The feature that most sets this site apart is a phenylalanine on a β-strand, set beside a helix that carries a run of glutamates. A binder here must satisfy a greasy aromatic ring and a strongly acidic surface at once. The target is a lipoate–protein ligase from Archaea, possibly one domain of it, and the binder is an antibody Fv with a heavy chain (HC) and a light chain (LC).

Target sequence: MKKEVTTKKAGGKLLRVKVDYTGDTINNVVLGGDFFMHPEEKIEELENSLKNTKVADVKKRVYEVVDGVVLYGVDADTIVESVLEAAK
Starting binder, HC then LC: VH: QVQLVQSGGEVKKPGASVKVSCKASGYTSTQLSVSWVRQAPGQGLEWMGWISPRFDESKYAQKVQGRVSMTIDTHTSTANMELRSLRSDDTAVYYCAKTIIYQTDEGDYVYMSVWGQGTTVTVSS VL: DVVMTQSPLSLPVTLGQPASISCRSSQSYNGDIAKSLLSWFQQRPGQSPRRLIYKASFRSSGVPDRFSGSGSGTDFTLKISRVEAEDVGVYYCMQSTQSPPTFGGGTKVEIK

Structures and outcomes alike are computed here; none has been measured. Numbering runs sequentially along each chain.

The phenylalanine is F36, with M37 and H38 following it on the strand. The helix presents E40, E41, E44 and E47, and a second strand offers V30 and L31. In the starting model, the HC covers the helix and the V30 strand, with R54 and K98 paired to glutamates, while the LC closes over F36 and H38. Each mutant below is built from the parent sequence, meaning the best design so far. A mutant predicted to bind better becomes the new parent; otherwise the parent stays.

The first mutant combines S to K at position 29 of the HC, in CDR-H1, with Y to W at position 54 of the LC, a framework residue. S29 only brushes the target's N48. Y54 rests on F36, H38 and E40, and hydrogen-bonds to H38 and to the backbone of E40. With these substitutions, this binder is predicted to grip the target worse, so the parent stays. W54 still packs against F36 and H38 but makes no hydrogen bond, while the backbone of K29 bonds to N48. Tryptophan's extra bulk may suit the spot poorly, though the paired edits leave the blame unassigned.

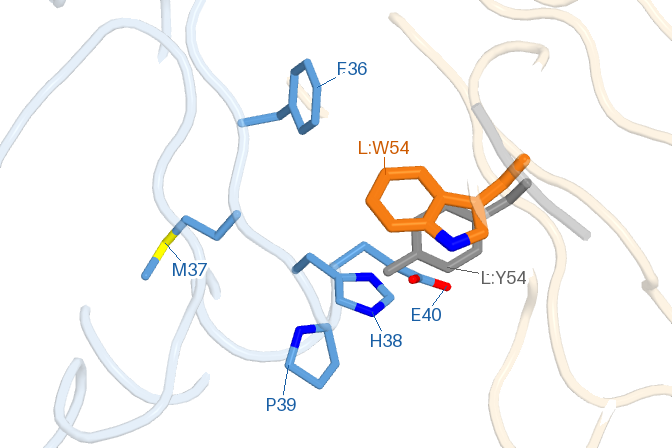
Y to W at position 54 of the LC, near F36, H38 and E40 of the target; the old side chain is gray, the new one orange and the target's residues blue. In every panel, a dashed line is a polar contact in that particular model; a bond that most other predictions lack is treated as absent in the text.

The next mutant carries Y to K at position 27 of the HC, I to K at position 100 of the HC and Y to P at position 54 of the LC. Y27 packs against E44 and hydrogen-bonds to it; I100, in CDR-H3, lies on E40, E41 and E44. Given these substitutions, the variant is expected to fall far short of the parent in binding the target, and it is set aside. Its modelled pose is too uncertain for any new contact to be read. Lysine should suit glutamates by charge, so charge alone does not explain the result.

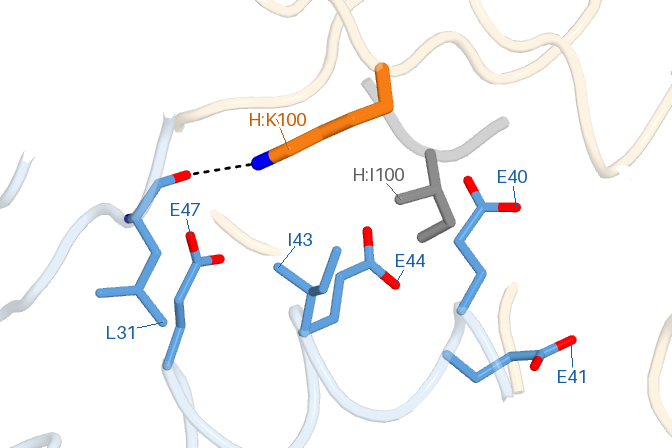
I to K at position 100 of the HC, near E40, E41 and E44 of the target.

A single substitution follows: A to I at position 34 of the LC, in CDR-L1, where the alanine just grazes the target's K13. The binder with I34 should, by prediction, bind the target about as avidly as the parent, which is kept. The larger side chain now packs against K13, D34 and F35 of the target. Two of these residues are charged, so added greasy surface may gain little from them.

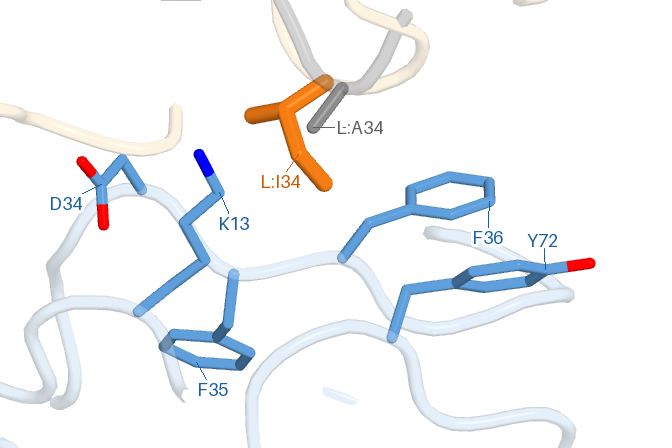
A to I at position 34 of the LC, near K13, D34 and F35 of the target.

Two HC loops change next, with Q to W at position 31 in CDR-H1 and D to L at position 105 in CDR-H3. Q31 lies at the edge of E44 and K51, touching them lightly, and D105 forms a salt bridge with R16. As a result of these substitutions, affinity toward the target is predicted to be neither clearly gained nor clearly lost, and the parent stays. W31 makes only glancing contact with N28, E44, E47 and N48. L105 gives up the charge pair and packs against L14 instead, a like-with-like contact that may offset the loss.

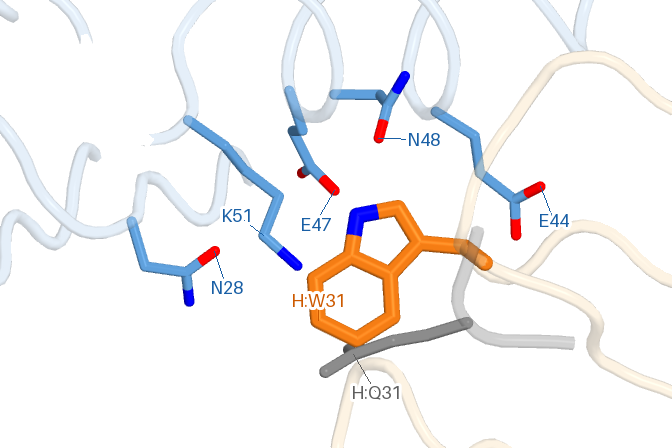
Q to W at position 31 of the HC, near N28, E44, E47, N48 and K51 of the target.

Y to P at position 54 of the LC is now made by itself, replacing the tyrosine that spans F36, H38 and E40. For the binder carrying P54, the association with the target is predicted to be about on par with the parent, which remains in place. P54 keeps only its packing on E40. Elsewhere, Y102 of the HC reaches F36 and the backbone of M37, which may compensate. Since P54 alone costs little here, the large predicted loss of the earlier mutant that shared it probably depends on K27, K100 or the combination.

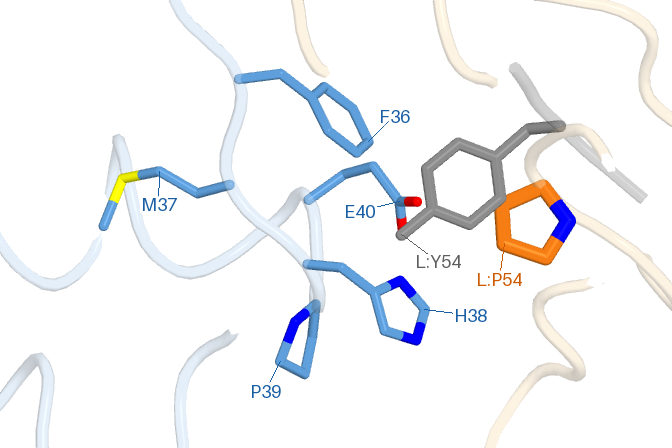
Y to P at position 54 of the LC, near F36, H38 and E40 of the target.

Late in CDR-H3, Y111 of the HC packs against F36 and E40, and this mutant replaces it by Y to L at position 111. With L111, this binder is predicted to grip the target worse, and the parent is retained. The leucine stays against E40 but no longer reaches F36, and Y102 nearby gains F36 while leaving I43. The likely reason is that leucine has no aromatic ring to set against F36.

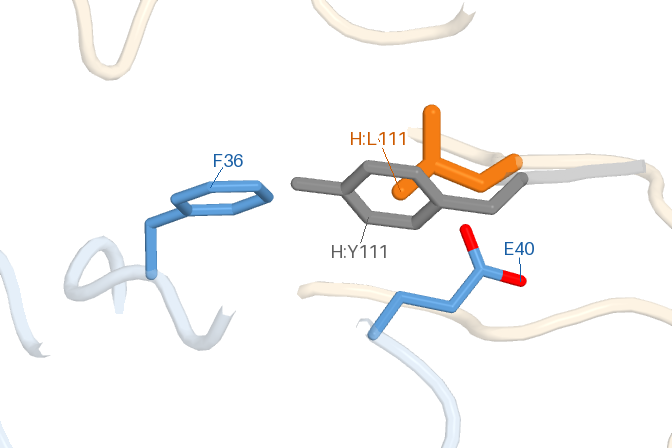
Y to L at position 111 of the HC, near F36 and E40 of the target.

In CDR-H2, R54 of the HC forms a salt bridge with E47 and hydrogen-bonds to the backbone of L31. The substitution is R to W at position 54. Given this single change, the variant is expected to fall far short of the parent in binding the target, so it is not carried forward. W54 packs on V30, the whole binder settles into a shifted pose, and contacts of I100 with E44 and of Y102 with F35 disappear. Tryptophan has no positive charge to answer E47, which probably matters on so acidic a surface.

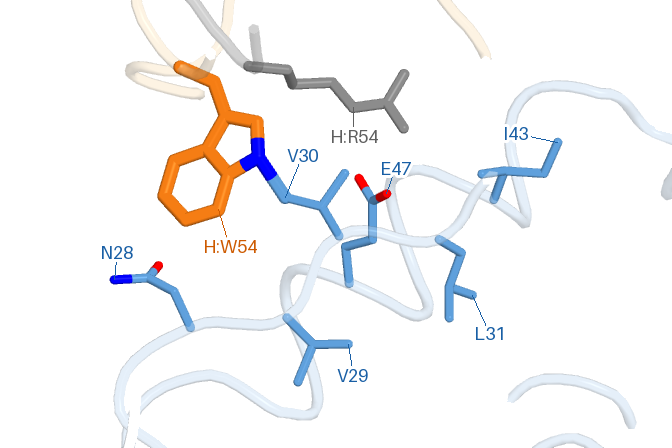
R to W at position 54 of the HC, near V30, L31 and E47 of the target.

A triple mutant alters the HC alone: L to N at position 32, R to F at position 54 and Y to R at position 111. L32 merely skims E44; R54 and Y111 hold the places just described. The binder with these substitutions should, by prediction, bind the target far less avidly than the parent, which stays. The pose shifts again. N32 finds no lasting partner, F54 packs against K18, V30 and G32, and R111 keeps F36 while pairing with E40. Losing the positive charge at position 54 is again a plausible cause, though the other edits may contribute.

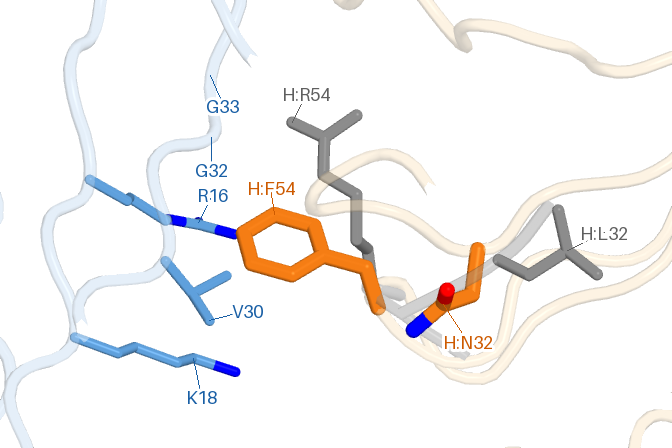
R to F at position 54 and L to N at position 32 of the HC, near K18, V30 and G32 of the target, with the old binder laid onto the new pose.

Next come R to I at position 54 of the HC and F to L at position 58 of the LC. F58, in CDR-L2, packs against F36, H38 and Y72 of the target. As a result of these substitutions, much affinity toward the target is predicted to be lost, and the parent is unchanged. No dependable pose emerges, so new contacts cannot be described. Isoleucine cannot pair with E47, which fits the loss, but the share due to L58 is unknown.

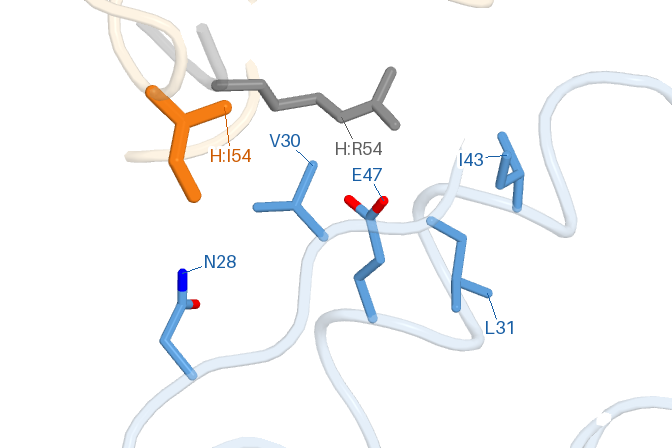
R to I at position 54 of the HC, near V30, L31 and E47 of the target, with the variant laid onto the earlier design's pose.

The following mutant has R to H at position 54 of the HC and Y to I at position 54 of the LC, changing the E47 partner and the tyrosine beside F36 together. For the binder carrying both, the association with the target is predicted to be disfavored relative to the parent, which is kept. H54 hydrogen-bonds to E47 and packs on V30 but loses the backbone of L31; I54 still covers F36 and E40. Histidine is shorter than arginine and often uncharged, so it may answer E47 more weakly.

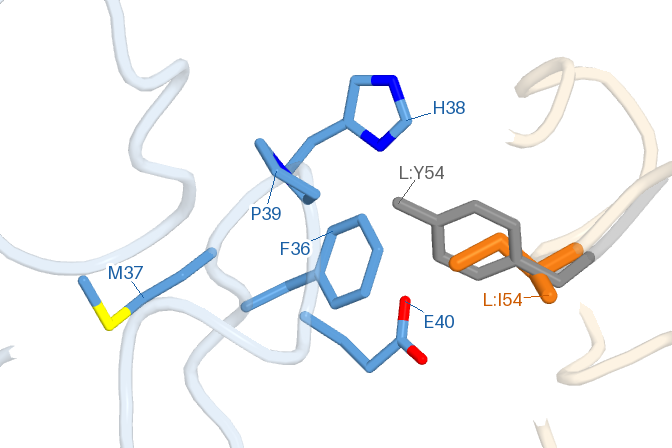
Y to I at position 54 of the LC, near F36, H38 and E40 of the target.

Three positions already met change at once: R to V at position 54 and Y to F at position 111 of the HC, and F to S at position 58 of the LC. With these substitutions, this binder is predicted to grip the target far worse, and the parent stays. The pose is again too doubtful to interpret. Valine's lack of charge is consistent with the earlier losses at position 54, but the effects of F111 and S58 cannot be separated from it.

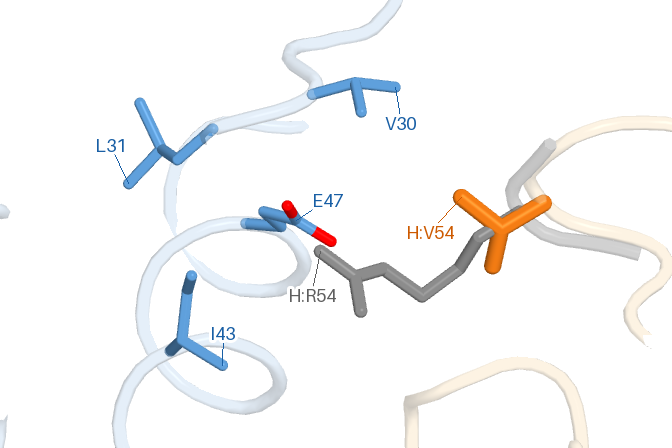
R to V at position 54 of the HC, near V30, L31 and E47 of the target, with the variant laid onto the earlier design's pose.

Beside R54 sits F55 of the HC, whose ring packs on V30. The substitution is F to S at position 55, on its own. Given S55, the variant is expected to fall far short of the parent in binding the target, and the parent remains. The serine holds no steady contact with the target. It is small and polar, so it probably cannot replace the greasy packing against V30.

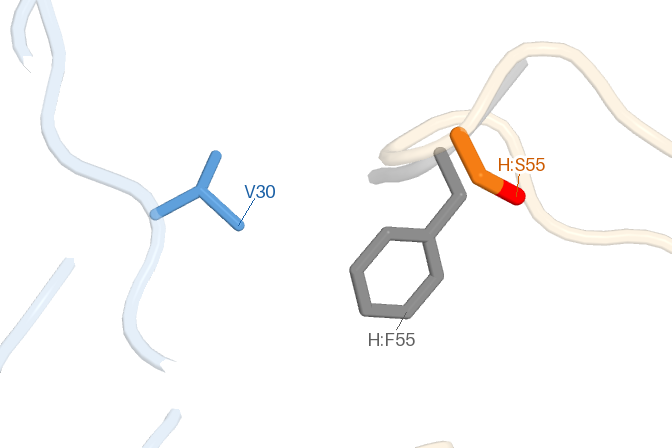
F to S at position 55 of the HC, near V30 of the target.

The tip of CDR-H3 is then rewritten: Y to F at position 102, Q to D at position 103 and T to N at position 104. Y102 packs on F35 and I43 and hydrogen-bonds to the backbone of E40; the backbone of Q103 bonds to R16 and to the backbone of G33; T104 packs on G33 and D34. The binder with this trio should, by prediction, bind the target less avidly than the parent, which is retained. F102 keeps F35 and I43 and adds G32 and G33, D103 forms a salt bridge with R16, and N104 hydrogen-bonds to D34. The hydroxyl missing from F102, and with it the bond to E40, may outweigh these gains, but the edits are not isolated.

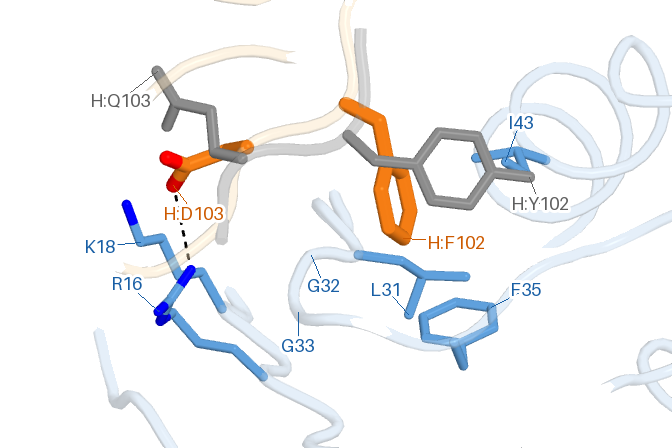
Y to F at position 102 and Q to D at position 103 of the HC, near R16, G33, F35 and I43 of the target.

Another triple mutant joins R to K at position 54 and I to R at position 100 of the HC with F to Y at position 58 of the LC. As a result, affinity toward the target is predicted to be neither clearly gained nor clearly lost, and the parent stays. K54 preserves both the salt bridge with E47 and the bond to the backbone of L31, and also packs on V30. R100 packs on E40 and I43, while Y58 keeps F36 and H38 but not Y72. Retaining a positive charge at position 54 is the likely reason this mutant holds up.

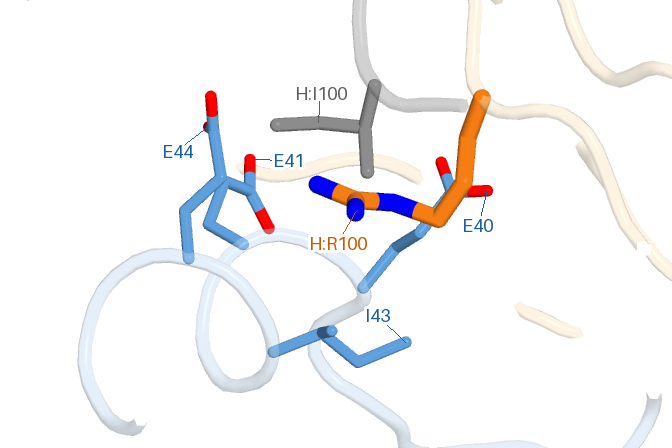
I to R at position 100 of the HC, near E40, E41, I43 and E44 of the target.

Y to R at position 111 of the HC is now tested alone, in place of the tyrosine on F36 and E40. For the binder carrying R111, the association with the target is predicted to be disfavored relative to the parent, which is kept. R111 gains a salt bridge with E40 but leaves F36, and Y102 loses F35 and I43. As with leucine, the aromatic ring is missing, and the added charge does not appear to make up for it.

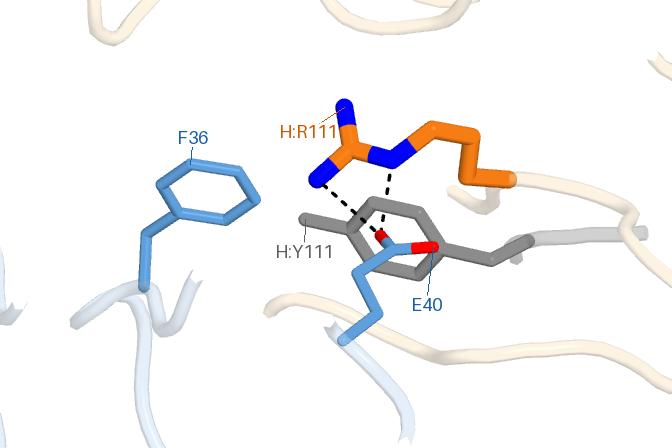
Y to R at position 111 of the HC, near F36 and E40 of the target.

The next substitution is D to S at position 105 of the HC, removing the acid that pairs with R16. With S105, this binder is predicted to grip the target better, and it becomes the new parent. S105 now hydrogen-bonds to D34 through both its backbone and its side chain, and Y102 gains F36 and the backbone of M37. A small, neutral, polar residue probably sits more easily beside the target's D34 than another acid does.

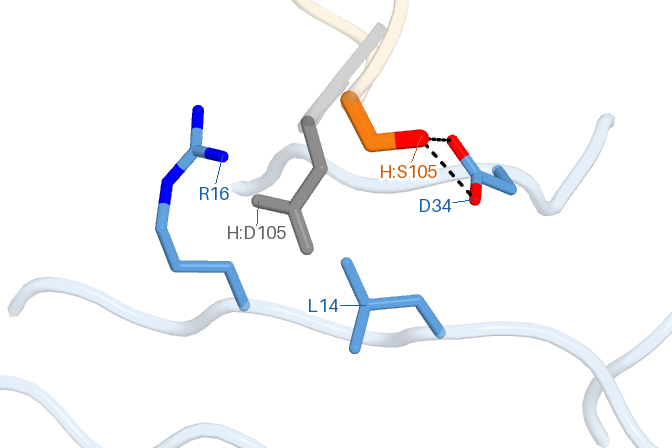
D to S at position 105 of the HC, near L14, R16 and D34 of the target.

Built on S105, this mutant adds I to V at position 100 of the HC and K to L at position 55 of the LC. I100 lies on E40, E41 and E44; K55, in CDR-L2, packs on F36. Given these substitutions, the variant is expected to surpass the parent in binding the target, and both are carried forward. V100 keeps its predecessor's contacts, whereas L55 scarcely meets F36. Around that ring the partners change: Y109 of the HC and A34 of the LC move onto it as Y111 of the HC and Y54 of the LC leave. These contacts do not clearly explain the gain, nor which edit supplies it.

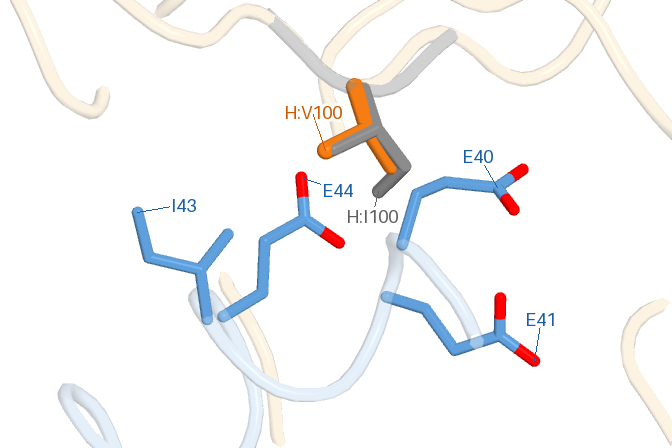
I to V at position 100 of the HC, near E40, E41, I43 and E44 of the target.

The new parent then receives Q to K at position 31, P to T at position 53 and S to H at position 113, all in the HC. Q31 has only light contact with E44 and K51, P53 has no lasting contact, and S113 lightly meets E40. The binder with these substitutions should, by prediction, bind the target more avidly than the parent, and it takes the parent's place. K31 forms a salt bridge with E47, hydrogen-bonds to N28 and to the backbone of V29, and packs along E47, N48 and K51. H113 hydrogen-bonds to E41, while T53 still touches nothing steadily. The new charge pair with E47 is a likely contributor, though the edits are not tested apart.

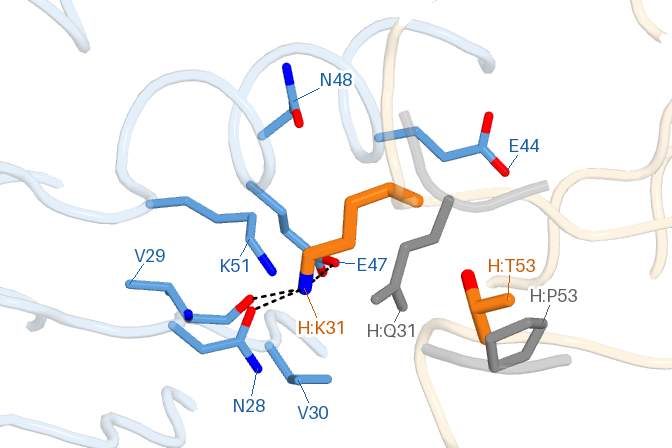
Q to K at position 31 and P to T at position 53 of the HC, near N28, V29, E47, N48 and K51 of the target.

That mutant is the overall best, predicted to bind far better than the starting design, with a confidently modelled interface. It carries K31, T53, V100, S105 and H113 in the HC and L55 in the LC.

Final binder, HC then LC: VH: QVQLVQSGGEVKKPGASVKVSCKASGYTSTKLSVSWVRQAPGQGLEWMGWISTRFDESKYAQKVQGRVSMTIDTHTSTANMELRSLRSDDTAVYYCAKTVIYQTSEGDYVYMHVWGQGTTVTVSS VL: DVVMTQSPLSLPVTLGQPASISCRSSQSYNGDIAKSLLSWFQQRPGQSPRRLIYLASFRSSGVPDRFSGSGSGTDFTLKISRVEAEDVGVYYCMQSTQSPPTFGGGTKVEIK

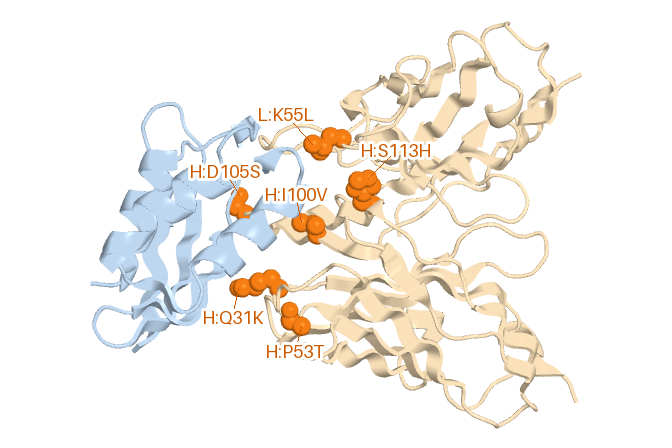
The whole final complex, with the target in pale blue, the binder in pale orange and the side chains that differ from the start as orange spheres.

Taken together, the predictions favor a binder that meets the acidic helix with well-placed positive charge. Position 54 of the HC matters most clearly: arginine pairs with E47, lysine is tolerated in combination, histidine accompanies a loss, and every uncharged replacement accompanies a large one, with tryptophan shown to do so alone. K31 appears to strengthen the same region, and K98 pairs with E44 throughout the favored designs. Charge is not a universal remedy, however. Arginine at position 111 is predicted to hurt, and lysines at positions 27 and 100 appear in a mutant that fares very badly.

The greasy parts of the site want matching surfaces. Position 55 of the HC favors phenylalanine against V30, and a small polar residue there is best avoided. Position 111 favors tyrosine over leucine or arginine, although the final model rests it on E40 rather than F36, so contact with F36 cannot be the whole explanation. At position 102, tyrosine combines packing on F35, F36 and I43 with hydrogen bonds to the strand and helix backbone, and keeping it seems prudent, though its replacement was tried only alongside others. Position 100 accepts valine, and arginine in one combination.

Near D34, position 105 favors serine, small and able to hydrogen-bond, over aspartate. The LC looks more forgiving: position 54 tolerates proline, and position 34 gains nothing clear from isoleucine. At position 58, aromatic residues appear in the designs that hold up, but the losses seen with leucine and serine coincide with changes at position 54 of the HC, so that preference remains tentative.